# Editing a minibinder against an Edaphobacter ubiquitin-conjugating enzyme

The target was a ubiquitin-conjugating enzyme from Edaphobacter: MNLRNRRIDTEWQLLAALADANRMTFAAITRSEDEFRIDMRESPAWVGGRQERKIETAHMLRYVYPRYYPSLPLEGYFVRPIFHVNVDLTTGFVCLWQNYRPAQTIVDAILITRAIMAGKVANLDAAHRMQQDAALECEESPALPMMPLMLPPACRPLLSQRHTGRRRLTSELDPQVPRENKCAISNPE

The starting minibinder was: MARLTVTIDFDNPELADEIVMAVYEFFEGLEDALNDDDRFSARLRVQSEHDRETDTLRVRFTLTVD

Predicted structure:
Amino acid sequence: MNLRNRRIDTEWQLLAALADANRMTFAAITRSEDEFRIDMRESPAWVGGRQERKIETAHMLRYVYPRYYPSLPLEGYFVRPIFHVNVDLTTGFVCLWQNYRPAQTIVDAILITRAIMAGKVANLDAAHRMQQDAALECEESPALPMMPLMLPPACRPLLSQRHTGRRRLTSELDPQVPRENKCAISNPE
Amino acid sequence: MARLTVTIDFDNPELADEIVMAVYEFFEGLEDALNDDDRFSARLRVQSEHDRETDTLRVRFTLTVD
């Protein structure tokens, strides 16, 4: 079994452990080859357009592992796009990665996705701006109430920080997506 | 300031997986070692560009040390 396939199997095990610890949030997870699907509940995000949007709390997510994974990051998609600057209205693609590192996992992707859903994170760089109407609304939208996930020890996210050597990995209690800017290491094109 | 850059081009996903992960582990280890010393501040950046038309990948590692 090659490195890619072993790593994707590990990714599935991480997702299963995360879902088992958060049964109210993960109503179902399924795997079909290199695609994971998550029926995510109790997870508010804005849906609709700038003028007439509403909060929906159930979302189907797809996480897809590209051919060059893990050299390229896994890709996230909303089956039904949400109203957010980093989500493509046509495909549901969500622009997740700023400064991607191959050690980042599905857990990092899910935490970033939820921060985007809650409106806590937005990347306004032109390469990540997928919805212009949502970009116009970024400045004043209050964050939606998103329950933190319980993280089993195996599911700790990788946090990219400038002087982390002495702290080593990350805070084990309070994972957080960086708010500042930006942008992914590699554009998906 | 110091800056170390490695750029690698691939046309084979299995070879890319092996080489990229090995190089990443080297750079991550170096980043950690430098940041463990109060005199230095190191930041690793990994950039990947996929050309879907040719199915090729370019990966660039940049370690900046202040």

All structures and binding effects here were predicted by computation, not measured in experiments.

1. The first mutant carried D55F in the binder's third strand, where Asp55 formed a salt bridge with target Arg67 and a backbone hydrogen bond to target Tyr68. The edit was predicted to impair binding, so the starting design remained the current lead. Phe55 found no lasting partner, and the binder shifted, probably because it had lost a charged anchor.

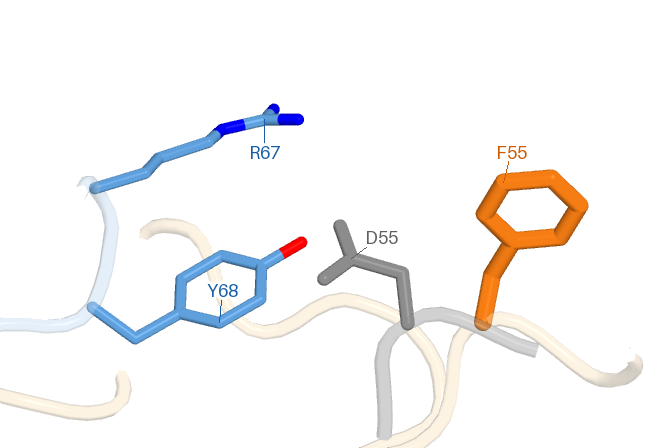
D55F beside target Arg67 and Tyr68, with the old side chain in gray, the new one in orange and target residues in blue. Here and below, any dashes link polar atoms that lie close in one sampled model; the discussion ignores those that don't recur across predictions.

2. D55W replaced the same aspartate, the partner of target Arg67 and Tyr68, with tryptophan. This mutant was expected to be a weaker binder. Although the binder moved, Trp55 kept the backbone bond and lay against Arg67. Neither aromatic ring could supply the salt bridge, suggesting that the negative charge mattered.

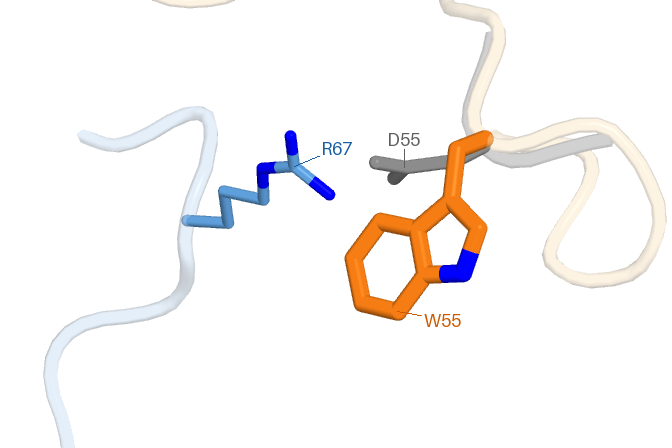
D55W near target Arg67, with the old binder superimposed on the new pose.

3. In the second strand, S48P removed a serine that hydrogen-bonded to the backbone of target Ser71. The edit was predicted to improve binding, and the mutant became the current lead. Pro48 rested against target Leu72. Its nonpolar ring may have suited that leucine while also stiffening the binder's backbone.

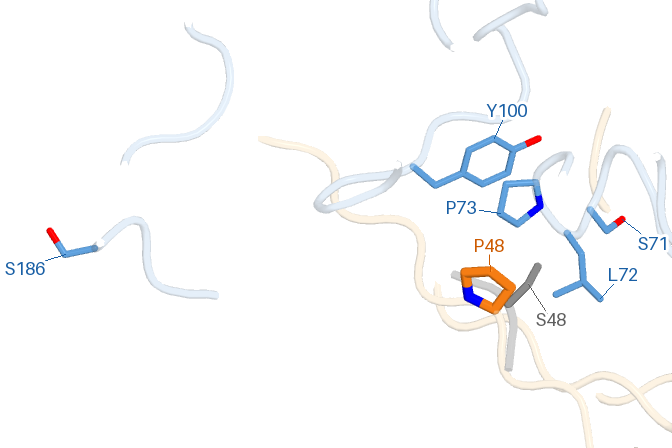
S48P among target Ser71, Leu72, Pro73, Tyr100 and Ser186.

4. F10D put an acid in the first strand, where Phe10 only grazed target Tyr68. A much weaker binder was expected. Asp10 was just as peripheral, but the binder repositioned, separating its Asp17 from target Leu3 and its Val46 from target Pro102. The phenylalanine may have supported the binder's own fold.

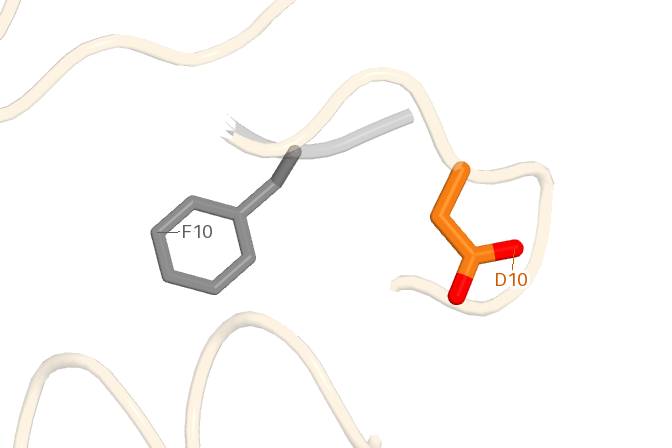
F10D, with the old binder superimposed on the new pose.

5. E18N and Y24K came together in the helix, where Glu18 brushed target Leu3 and Tyr24 lay across target Arg101, Pro102 and Ala103. The pair was predicted to impair binding severely, and the binder could not be placed reliably. A lysine facing Arg101 could have been repelled, though neither edit was tested alone.

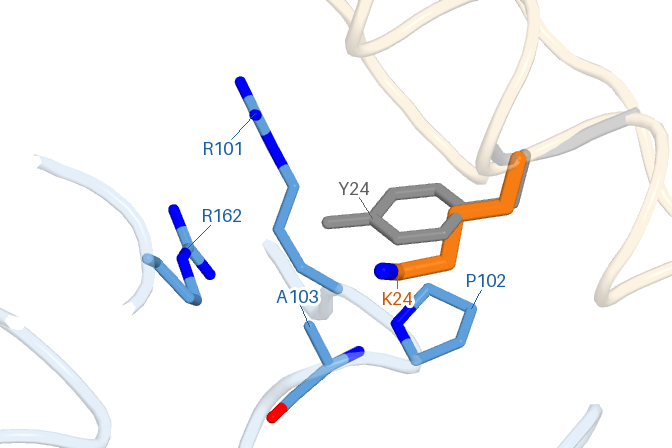
Y24K near target Arg101, Pro102 and Ala103, with the mutant overlaid on the earlier pose.

6. The next mutant combined N12S, at a loop residue that skimmed target Tyr68, with V46A, at a second-strand valine that sat against target Pro102. It was expected to be a far weaker binder. Ser12 stayed marginal, while Ala46 lost the proline and the binder settled differently, giving up contacts with target Asn2, Leu3 and Ala103. Alanine may have been too short, but the loop edit could also have contributed.

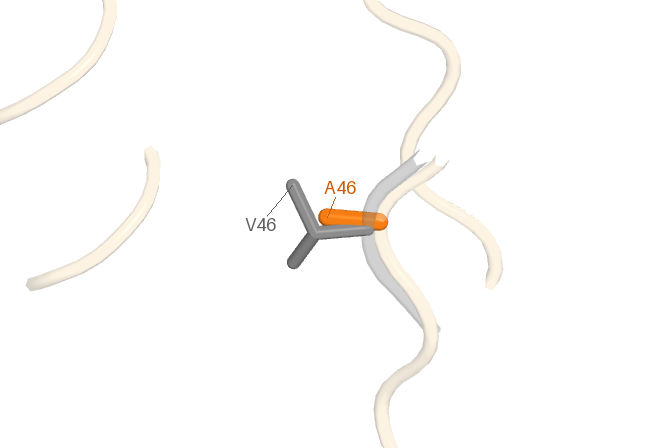
V46A, with the old binder superimposed on the new pose.

7. E14H changed a helix glutamate that hydrogen-bonded to target Asn2, and L44Y changed a second-strand leucine with a backbone hydrogen bond to target Arg101. Together they were predicted to impair binding greatly. No trustworthy arrangement of the complex emerged, so contacts could not explain the loss or assign it to either edit.

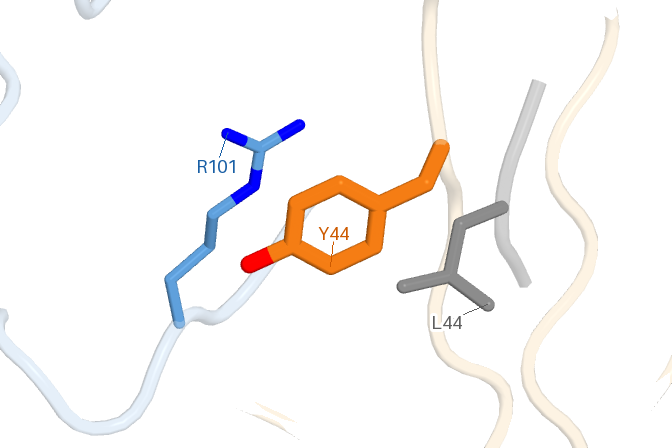
L44Y beside target Arg101.

8. P48E exchanged the binder's new proline, which leaned on target Leu72, for glutamate. The expected result was a weaker binder. Glu48 still reached Leu72, so touching that residue was apparently not enough. Proline's advantage over both serine and glutamate may have come from its rigidity or its nonpolar surface.

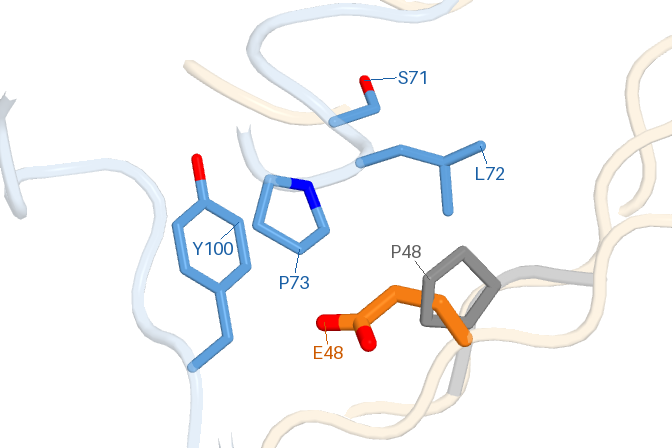
P48E among target Ser71, Leu72, Pro73 and Tyr100.

9. Y24D and E31D shortened two helix residues: Tyr24, which covered target Arg101 through Ala103, and Glu31, which formed a salt bridge with Arg101. The combination was predicted to impair binding. Asp31 lost that bridge, while binder Asp24 and Glu28 each formed one with the same arginine. These apparently did not offset the losses, which included the aromatic ring, binder Leu44's backbone bond and the bridge from binder Arg52 to target Glu75.

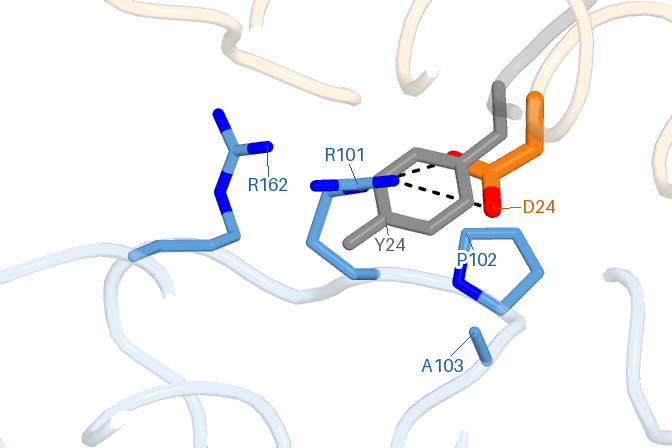
Y24D near target Arg101, Pro102, Ala103 and Arg162.

10. L44F enlarged the strand leucine that made a backbone hydrogen bond to target Arg101. This mutant was expected to be a weaker binder than the current lead. Phe44 preserved the bond, so the contacts offered no explanation, although a ring might have fitted the binder's fold less well.

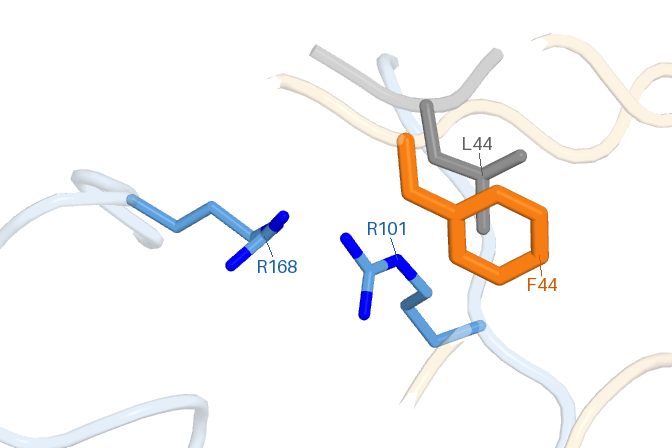
L44F near target Arg101 and Arg168.

11. E18K reversed the charge of a helix residue in faint contact with target Leu3. Predicted binding was essentially unchanged, and the edit was not kept. Lys18 had no consistent partner, and binder Glu14 and Asp17 let go of target Asn2 and Leu3, respectively. Those contacts seemed to contribute little here.

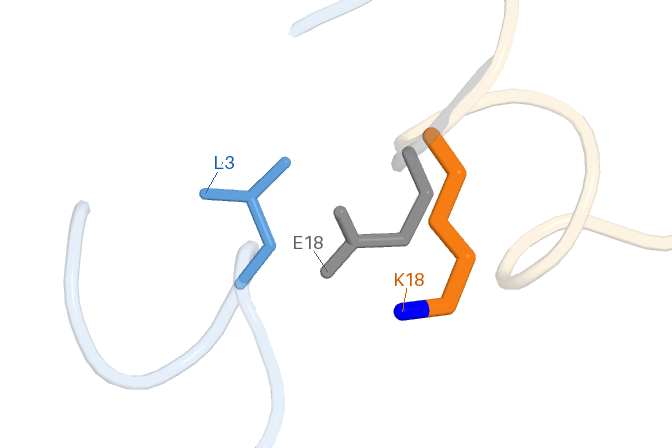
E18K beside target Leu3.

12. M21Q placed an amide in the helix where methionine nestled among target Leu3, Pro70 and Pro102. The edit was predicted to impair binding. Gln21 only just reached Pro102, and the binder shifted, also pulling its Val46 off that proline. This nonpolar patch probably suited methionine better than a polar side chain of similar size.

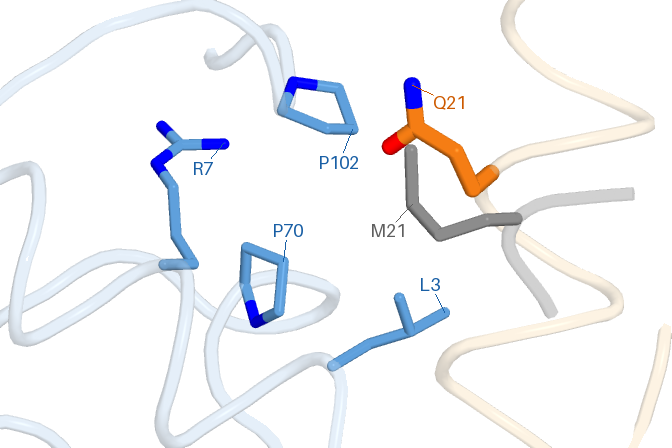
M21Q among target Leu3, Arg7, Pro70 and Pro102.

13. In the third strand, L57E replaced a leucine lying against target Tyr68 and Leu72. The mutant was expected to be a much weaker binder. Glu57 retained only Tyr68, and the binder rearranged, drawing its Asp17 and Met21 away from target Leu3. Placing a charge against these largely nonpolar side chains was likely costly.

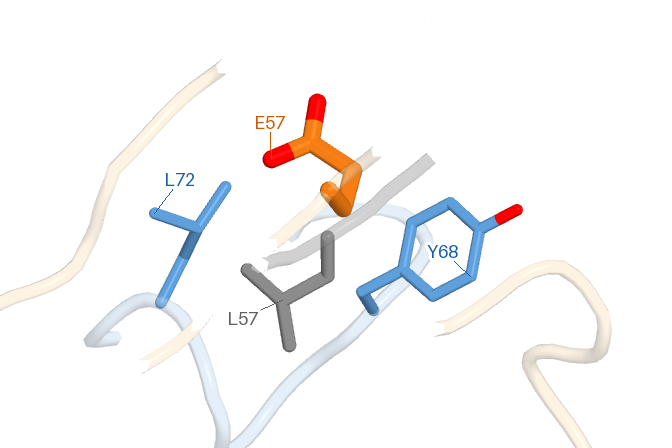
L57E near target Tyr68 and Leu72, with the old binder superimposed on the new pose.

14. P13F and L57Y added aromatic rings at a helix position touching target Arg67 and Tyr68 and a strand position touching target Tyr68 and Leu72. They were predicted to impair binding sharply, leaving the binder's placement uncertain. Crowding around Tyr68 was a plausible cause, but the two effects could not be separated.

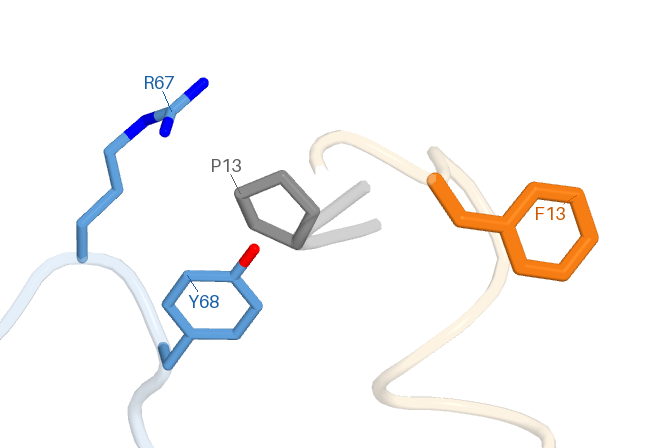
P13F near target Arg67 and Tyr68, with the mutant overlaid on the earlier pose.

15. D17L swapped a helix aspartate that contacted target Leu3 for leucine. A stronger binder was expected, and this mutant became the current lead. Leu17 reached target Leu3, Arg4 and Pro70. Binder Ala16 and Leu57 also engaged target Ser71, while binder Glu14 and Met21 lost target Asn2 and Leu3, respectively. An uncharged side chain probably sat more comfortably in this partly nonpolar site.

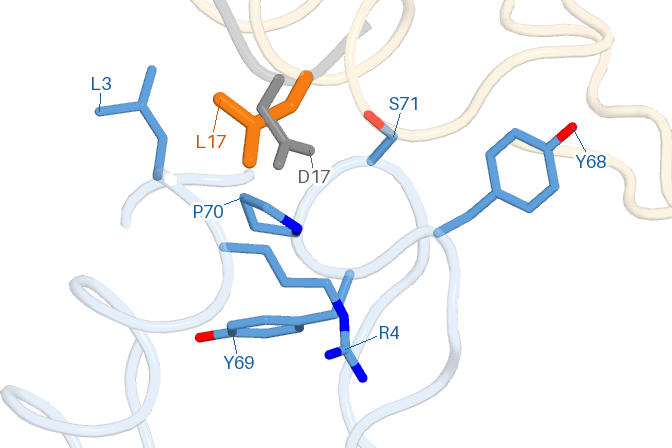
D17L among target Leu3, Arg4 and Tyr68 through Ser71.

16. L17N revisited that leucine, beside target Leu3, Arg4 and Pro70, while D32N neutralized a helix aspartate that formed a salt bridge with target Arg162. The pair was predicted to improve binding, and both edits joined the current lead. Asn17 stayed against Pro70 and hydrogen-bonded to the backbones of target Tyr69 and Ser71 and to the serine's side chain. Asn32 had no stable partner, and the contact changes at binder positions 14, 16, 21 and 57 reversed. A neutral amide matching the loop's polar groups was the likelier cause, though no mutant isolated it.

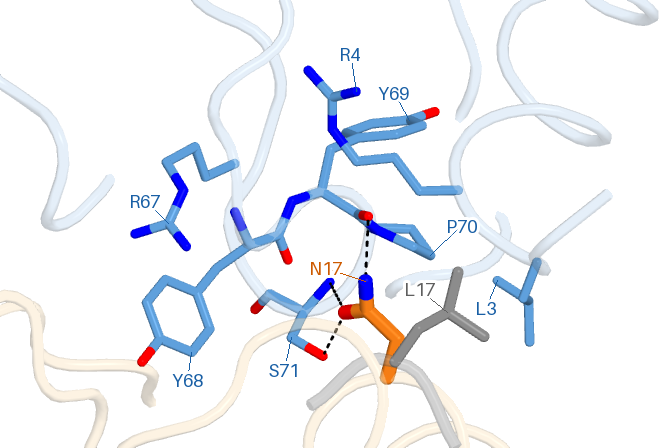
L17N among target Leu3, Arg4 and Arg67 through Ser71.

17. N32Y in the helix and D38Q in a loop altered two residues without persistent target contacts. Binding was predicted to stay about the same, so the current lead stood. Tyr32 met target His163 and Arg166, binder Glu28 formed a salt bridge with target Arg162, and Gln38 remained unengaged. Extra contacts at this edge apparently brought no net benefit.

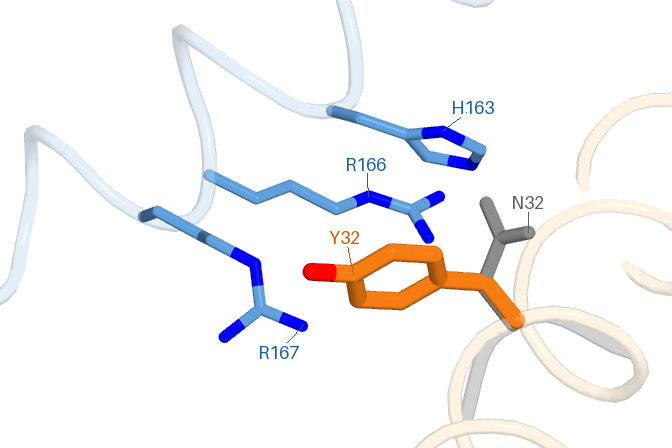
N32Y near target His163, Arg166 and Arg167, with the old binder superimposed on the new pose.

The best design was mutant 16, which differed from the start by D17N, D32N and S48P. It had a confidently modelled interface and was expected to be a far stronger binder than the starting design.

Its sequence was: MARLTVTIDFDNPELANEIVMAVYEFFEGLENALNDDDRFSARLRVQPEHDRETDTLRVRFTLTVD

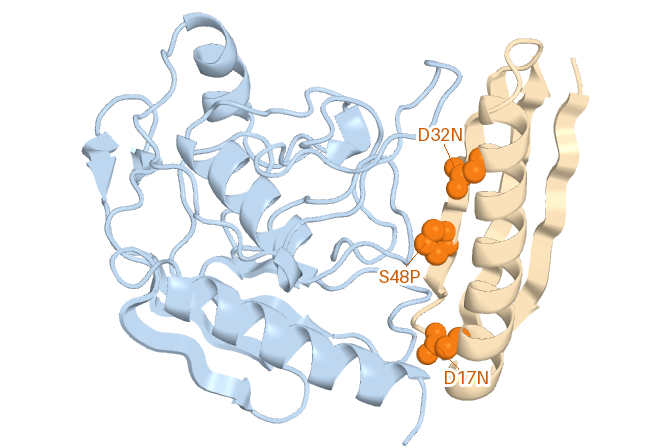
The final complex, with the target in pale blue, the binder in pale orange and side chains that differ from the start as orange spheres.

The predictions favored a binder that gripped two target loops, Arg67 to Leu72 and Arg101 to Ala103. Along the first, they preferred aspartate at binder position 55 to pair with Arg67, leucine at 57 against Tyr68 and Leu72, and proline at 48 against Leu72. Binder position 17 fared better uncharged, and the best design used asparagine there to hydrogen-bond to the loop's backbone.

At the second loop, the favored designs surrounded target Pro102 with binder Met21, Tyr24 and Val46, and held target Arg101 with binder Glu31 and Leu44. Single edits supported a nonpolar side chain at 21 and leucine over phenylalanine at 44, while the evidence for positions 24, 31 and 46 came only from paired edits.

The predictions disfavored aromatic rings at binder positions 44 and 55, and polar or charged replacements for binder Met21, Leu57 or Phe10, even though the last hardly met the target. Adding contacts at the edge did little, and new salt bridges did not rescue a mutant that had given up established interactions.